Side-chain swaps in an antibody Fv against UDP-N-acetylglucosamine kinase

The target, UDP-N-acetylglucosamine kinase from Lactobacillus helveticus: MPILYIFAGVNGAGKSTLTQSQFNKVITYKVNADEISRRNGWDWHDDSKNLSAMRIARNELQEHLERRETCSFETTLAAHAKTYMKILNYAKNKGFKLYLLYVGLSSAELAIKRVKSRVTNGGHGVTEKMIIKRYDRSLNMLYELISEFDFVSLYDNSGDSLVRIYQRIGNM

The starting antibody Fv: VH: QITLKESGPTLVKPTQTLTLTCTFSGFSFANGFPLVSWIRQPPGKALEWLASIRLVDYKNYNPSLKSRLTVTKDTSKNQVVLTMTNMDPVDTATYYCARVRFGRFAYWGQGTLVTVSS VL: DIQMTQSPSSLSTSVGDRVTITCRASQDIYYALAWYQQKPGKAPKLLIYDADDLQSGVASRFSGSGSGTDFTFTISSLQPEDVATYFCQQRDFIPWTFGQGTKLEIK

The site was largely helical. At one end, VH Phe33, Arg54, Val56 and Tyr58 gathered around target Tyr143, while VH Arg54 and Arg101 paired with target Glu144 and VH Phe102 lay on a mostly nonpolar patch beside it. At the other, VL tyrosines rested on target His80, and VL aspartates formed salt bridges with target Lys82, Lys133 and Arg137.

Binder residues carry the prefix VH or VL and are numbered sequentially along each chain. All structures and binding outcomes were computed, and none was measured. Each trial was compared with the parent, the best design up to that point.

Trial 1 combined VH F102R + VL Y30V + VL Y31M. The phenylalanine had lain against target Ala81, Met141, Glu144 and Leu145. Both tyrosines had touched target His80, and VL Tyr31 also Lys82. With these swaps, predicted affinity fell sharply. No reliable bound arrangement emerged. Placing a charge on a nonpolar patch was a plausible cause, although its cost could not be separated from the loss of the tyrosines.

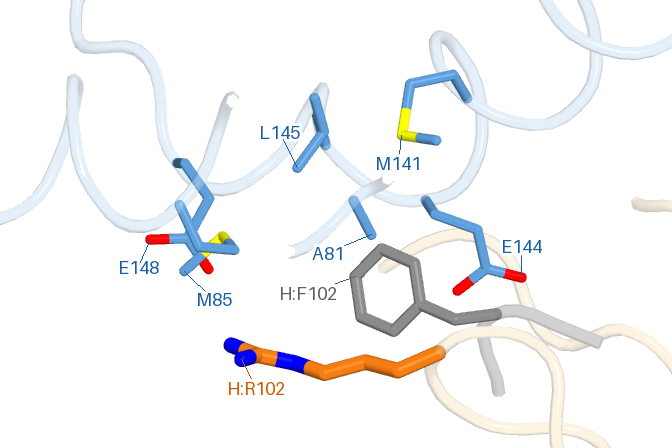
VH F102R laid onto the parent's pose, with the old side chain gray, the new one orange and target residues, including Ala81, Met141 and Leu145, blue. Here and below, any dashes link polar atoms that lie close in one sampled model; the text counts only contacts that most of the models share.

Trial 2 made VH V56I + VL D50Q + VL D92H. The valine had touched target Tyr143, VL Asp50 had rested on target Lys82, and VL Asp92 had paired with target Lys133 and Arg137. When the swaps were modeled, the complex was greatly destabilized. Its geometry was uncertain, but removing negative charges opposite a basic surface may have mattered more than enlarging the valine.

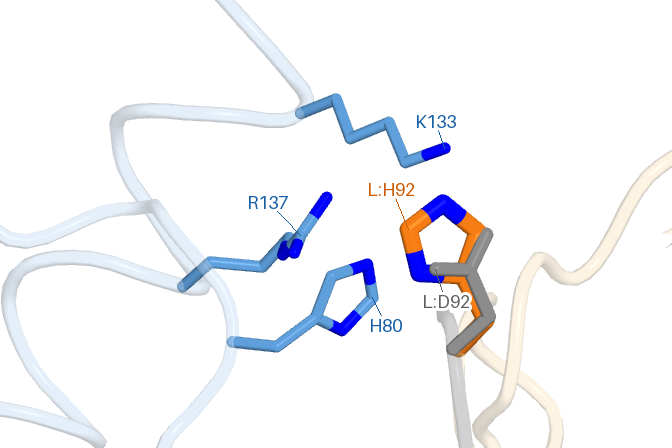
VL D92H laid onto the parent's pose, near target His80, Lys133 and Arg137.

Trial 3 introduced VH F33W, where the phenylalanine had packed against target Tyr143 and Ile146. The swap undermined the predicted interaction. The tryptophan could not be placed with confidence, and its larger ring perhaps fitted poorly among this parent's surrounding residues.

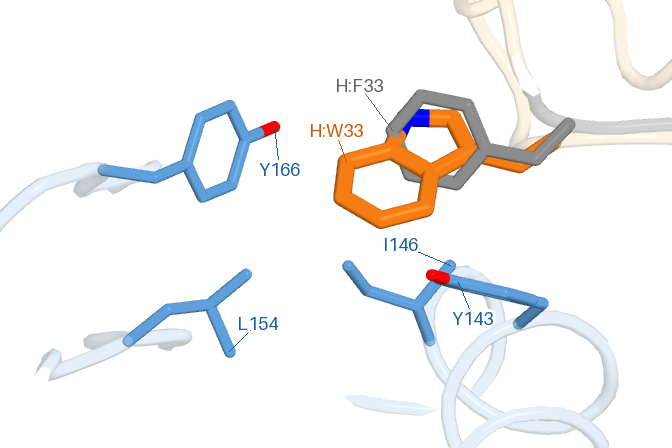
VH F33W with target Tyr143, Ile146, Leu154 and Tyr166.

Trial 4 examined VL I94E, at an isoleucine that only grazed target Asp136. Computed binding was essentially unaffected, and the parent was kept. The glutamate made no lasting contact, and VH Tyr58 slipped off target Tyr143. The position seemed peripheral enough to accept a charge like that of the nearby aspartate.

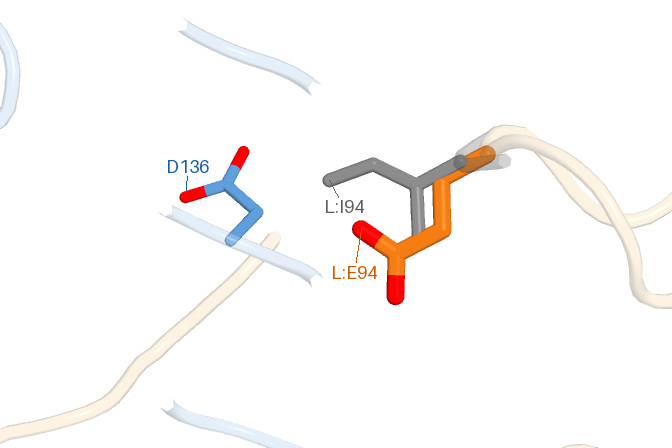
VL I94E beside target Asp136.

Trial 5 tested VH R54K. The arginine had hydrogen-bonded to target Asn140, lain against Tyr143 and formed a salt bridge with Glu144. With lysine there, affinity was expected to drop steeply. No dependable pose was found. Positive charge alone was apparently insufficient, as lysine lacks the flat, branched end with which arginine can pack on a ring while bonding in several directions.

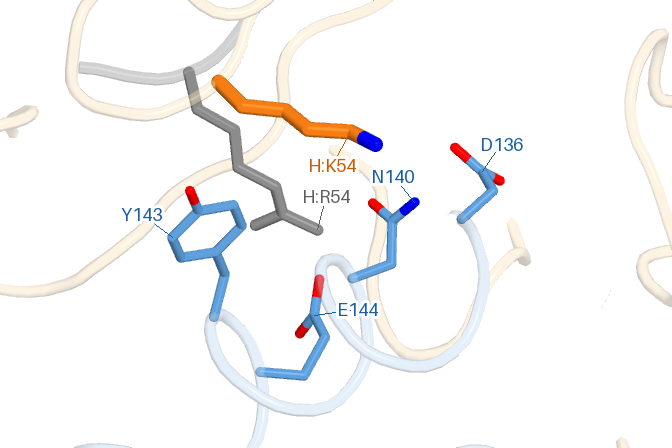
VH R54K laid onto the parent's pose, with target Asn140, Tyr143 and Glu144.

Trial 6 made VH Y58R. The tyrosine had hydrogen-bonded to target Asn140 and packed against it and Tyr143. The modeled complex was about as stable as before, and the swap was not retained. The arginine still touched target Tyr143 and added a salt bridge to Asp136. Elsewhere, VH Arg101 gained a hydrogen bond to the backbone of target Glu144, while VH Arg54 lost its bond to target Asn140. Gains and losses probably cancelled.

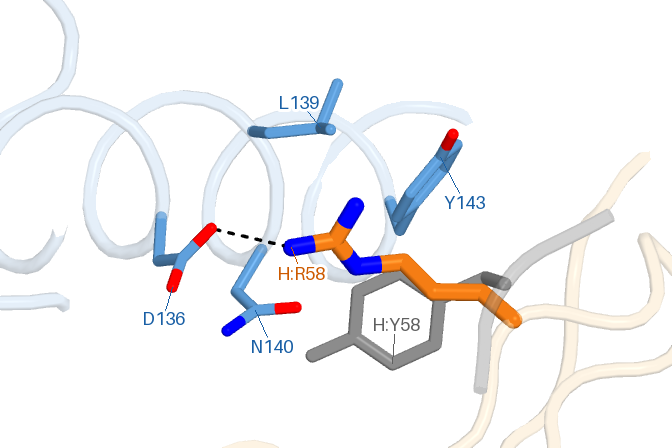
VH Y58R with target Asp136, Asn140 and Tyr143.

Trial 7 replaced the same tyrosine, the neighbor of target Asn140 and Tyr143, through VH Y58L. Owing to this swap, the computed interaction weakened. The new contacts were unclear, but leucine is shorter than tyrosine or arginine and its side chain cannot hydrogen-bond, suggesting that the position needed both reach and a polar tip.

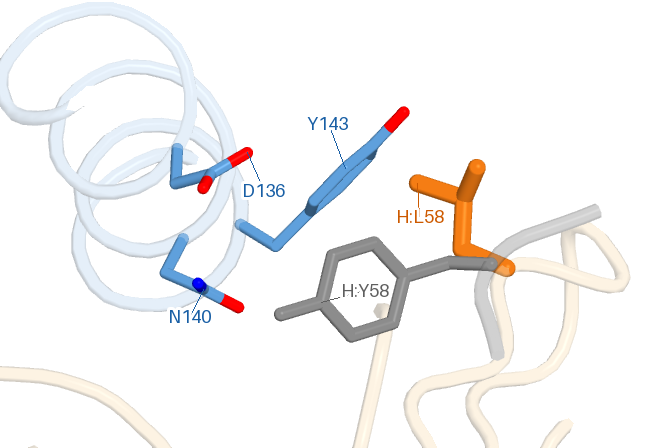
VH Y58L with target Asp136, Asn140 and Tyr143.

Trial 8 examined VL Y31I, where the tyrosine had rested on target His80 and Lys82. Predicted binding was enhanced, and the variant became the parent. The isoleucine packed against target His80 and found no new partner, so the contacts did not explain the gain. A compact nonpolar side chain may simply have fitted more easily.

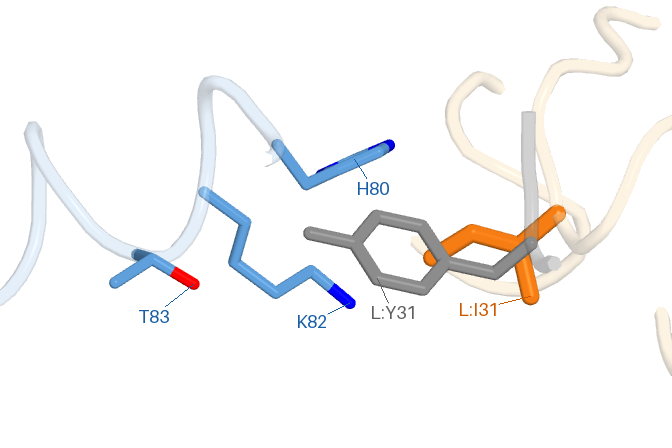
VL Y31I with target His80, Lys82 and Thr83.

Trial 9 introduced VH V100N, at a valine that brushed target Glu144. Predicted affinity stayed about level, and the parent stood. The asparagine touched the same glutamate just as lightly, so its amide probably had little opportunity to contribute.

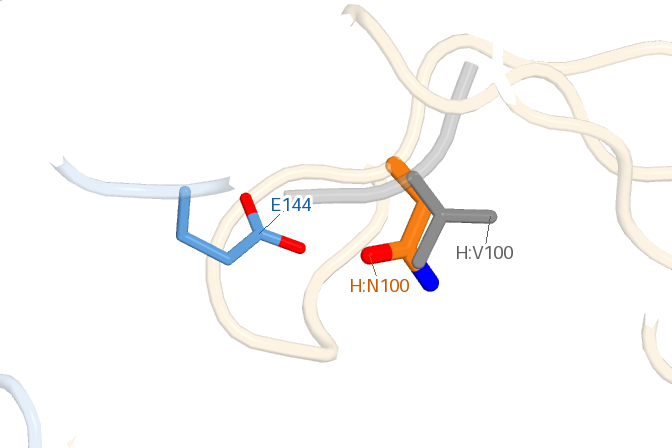
VH V100N beside target Glu144.

Trial 10 tested VL R91Y, replacing an arginine that had hydrogen-bonded to target His80. When the swap was modeled, the complex was stabilized, and this variant became the parent. The tyrosine only skimmed target His80, but the backbone of neighboring VL Asp92 gained a hydrogen bond to target Arg137. The benefit may have been indirect, arising from a better-seated loop or from less positive charge near a basic surface.

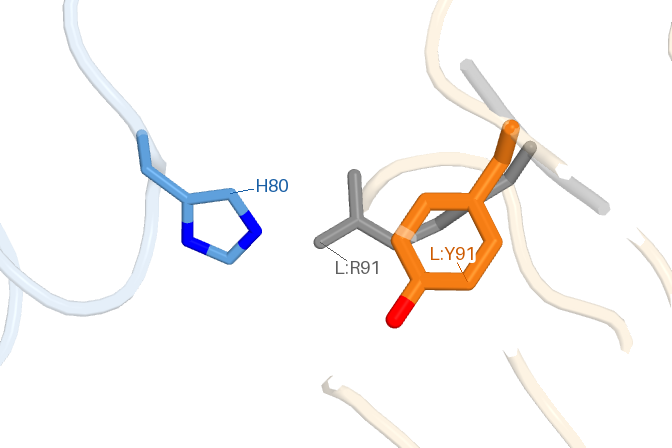
VL R91Y beside target His80.

Trial 11 made VH R54L, at the arginine that still engaged target Asn140, Tyr143 and Glu144. The swap severely undermined the predicted interaction. No trustworthy pose remained. Leucine could offer nonpolar packing but neither the hydrogen bond nor the salt bridge, which likely accounted for the loss.

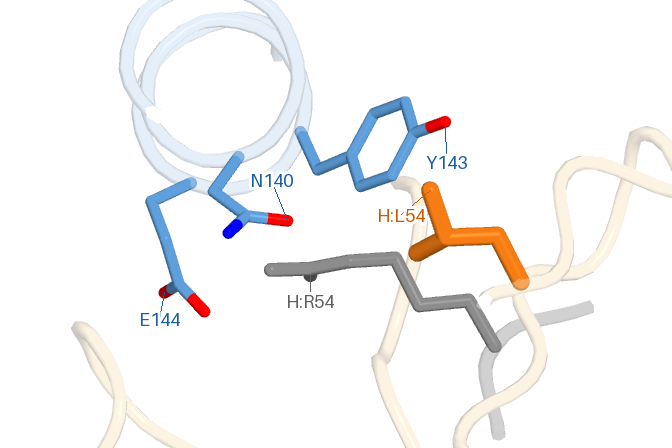
VH R54L with target Asn140, Tyr143 and Glu144.

Trial 12 examined VH R101K + VL Y30N + VL D50T. In this parent, the arginine had paired with target Glu144 and Glu148, and both VL residues had touched target His80, the aspartate with a hydrogen bond. Computed binding was diminished. The lysine scarcely reached target Glu144, and the threonine lost steady contact, although the asparagine stayed against target His80. VH Phe102 also came away from target Met85. The lost polar bonds were a likely cause, but no single swap could be blamed.

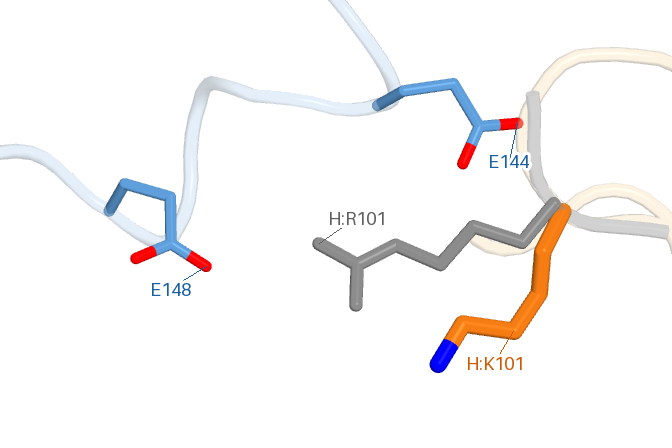
VH R101K with target Glu144 and Glu148.

Trial 13 combined VH N31T + VH R54Y + VH Y58R. The asparagine had grazed target Ser147 and Asn171, the arginine had held target Asn140, Tyr143 and Glu144, and the tyrosine had bonded to target Asn140. With all three swaps, affinity was expected to remain much the same, and none was kept.

VH Thr31 packed against target Ser147, Arg168 and Asn171, its backbone bonding to the first two. VH Tyr54 lay against the former arginine's partners and hydrogen-bonded to target Glu144 and the Asn140 backbone. VH Arg58 bonded to target Asn140 and touched Leu139 and Tyr143, while VH Phe33 reached target Tyr166. Being flat and polar, tyrosine may have reproduced much of the role of VH Arg54, though its companions could have masked a cost.

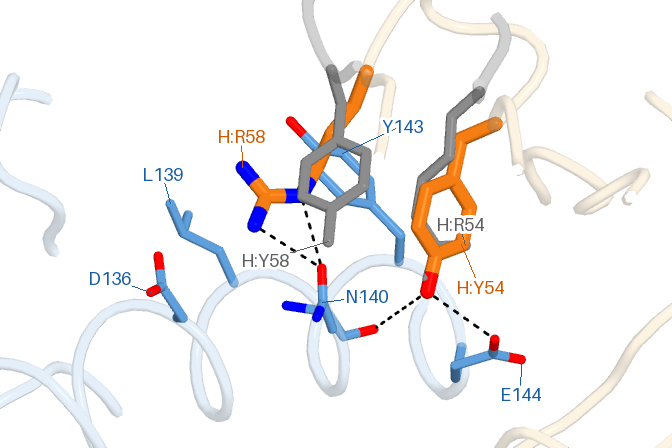
VH R54Y + VH Y58R with target Leu139, Asn140, Tyr143 and Glu144.

Trial 14 introduced VH N31K, at the asparagine on the fringe of target Ser147 and Asn171. Modeling left the stability of the complex little changed, and the parent remained. The lysine packed against target Ser147, joined it backbone to backbone and hydrogen-bonded to Asn171. Such bonds at a rim may do little more than replace bonds to water.

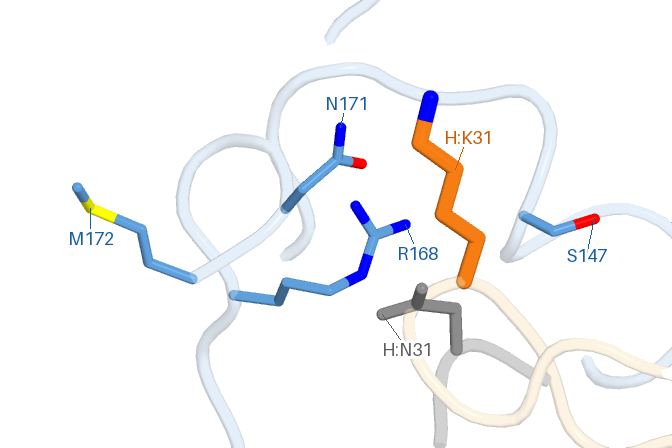
VH N31K with target Ser147, Arg168 and Asn171.

Trial 15 made VH R54N + VH V100Y + VL I31H. The arginine had spanned target Asn140, Tyr143 and Glu144, the valine had brushed Glu144, and the isoleucine had rested on target His80. Together the swaps greatly weakened the predicted interaction. VH Asn54 kept only a glancing contact with target Tyr143, and VL His31 had no steady partner. New packing of VH Tyr100, Phe33 and Tyr58 against target Glu144, Tyr166 and Leu139, respectively, did not compensate. Asparagine was probably too short to stand in for arginine, although the other swaps may have shared the responsibility.

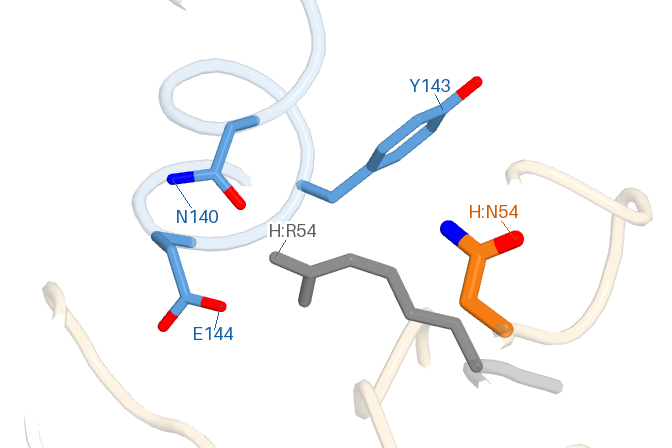
VH R54N with target Asn140, Tyr143 and Glu144.

Trial 16 examined VH F33W + VH L55G + VL F93D. VH Phe33 had lain against target Tyr143 and Ile146, the leucine had made no persistent contact, and VL Phe93 had touched target Lys133. Predicted binding was enhanced, and all three swaps were carried forward. The tryptophan kept the old partners and extended to target Tyr166. Neither the glycine nor the aspartate held a steady contact, and the backbone of VH Phe102 lost a hydrogen bond to target Glu144.

Because VH F33W alone had fared worse in trial 3, context evidently mattered. The glycine may have made room for the larger ring, the aspartate may have suited the basic surface nearby, or the inherited VL swaps may have altered the fit. The trial could not distinguish among these.

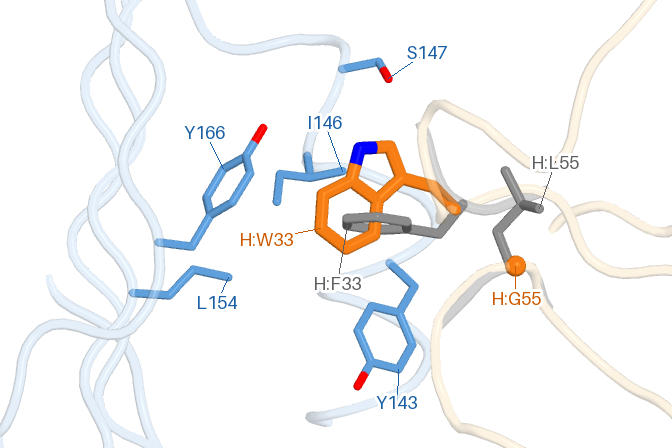
VH F33W + VH L55G with target Tyr143, Ile146 and Tyr166.

That variant was the best of the series, carrying VH F33W + VH L55G + VL Y31I + VL R91Y + VL F93D. Its predicted binding was far better than that of the starting design, and its interface was modeled with confidence.

Its sequence: VH: QITLKESGPTLVKPTQTLTLTCTFSGFSFANGWPLVSWIRQPPGKALEWLASIRGVDYKNYNPSLKSRLTVTKDTSKNQVVLTMTNMDPVDTATYYCARVRFGRFAYWGQGTLVTVSS VL: DIQMTQSPSSLSTSVGDRVTITCRASQDIYIALAWYQQKPGKAPKLLIYDADDLQSGVASRFSGSGSGTDFTFTISSLQPEDVATYFCQQYDDIPWTFGQGTKLEIK

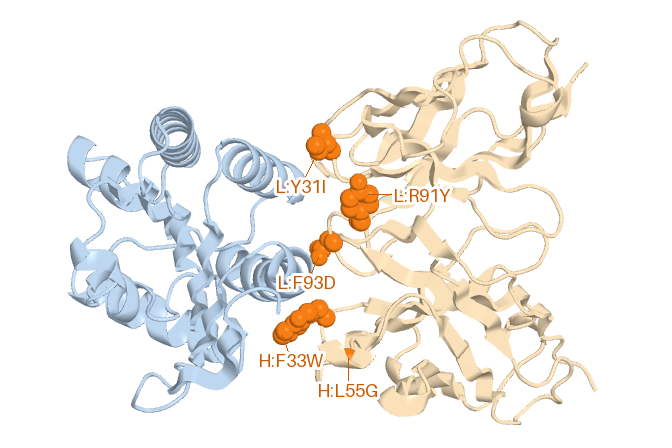
The whole final complex, with the target pale blue, the binder pale orange and the side chains that differ from the start as orange spheres.

Around target Asn140, Tyr143 and Glu144, the predictions favored long side chains that could both pack and hydrogen-bond. At VH 54 this meant arginine, with tyrosine tolerated in one combination, and at VH 58 it meant tyrosine or arginine. The favored designs also kept VH Arg101 against target Glu144 and VH Phe102 on the patch formed by target Ala81, Met85, Met141 and Leu145, although both were varied only alongside other positions. An aromatic ring at VH 33 covered target Tyr143 and Ile146, with tryptophan favored only in the company of other swaps.

On the VL side, the predictions favored isoleucine at VL 31 and tyrosine at VL 91 near target His80, and the best design retained VL Asp52 and Asp53 opposite target Lys82 and VL Asp92 opposite target Arg137. They weighed against lysine or leucine at VH 54 and leucine at VH 58 and, less certainly, against asparagine at VH 54, a charge at VH 102 or the loss of VL Asp50 and Asp92. Extra contacts at the rim, as at VH 31, brought no clear predicted gain.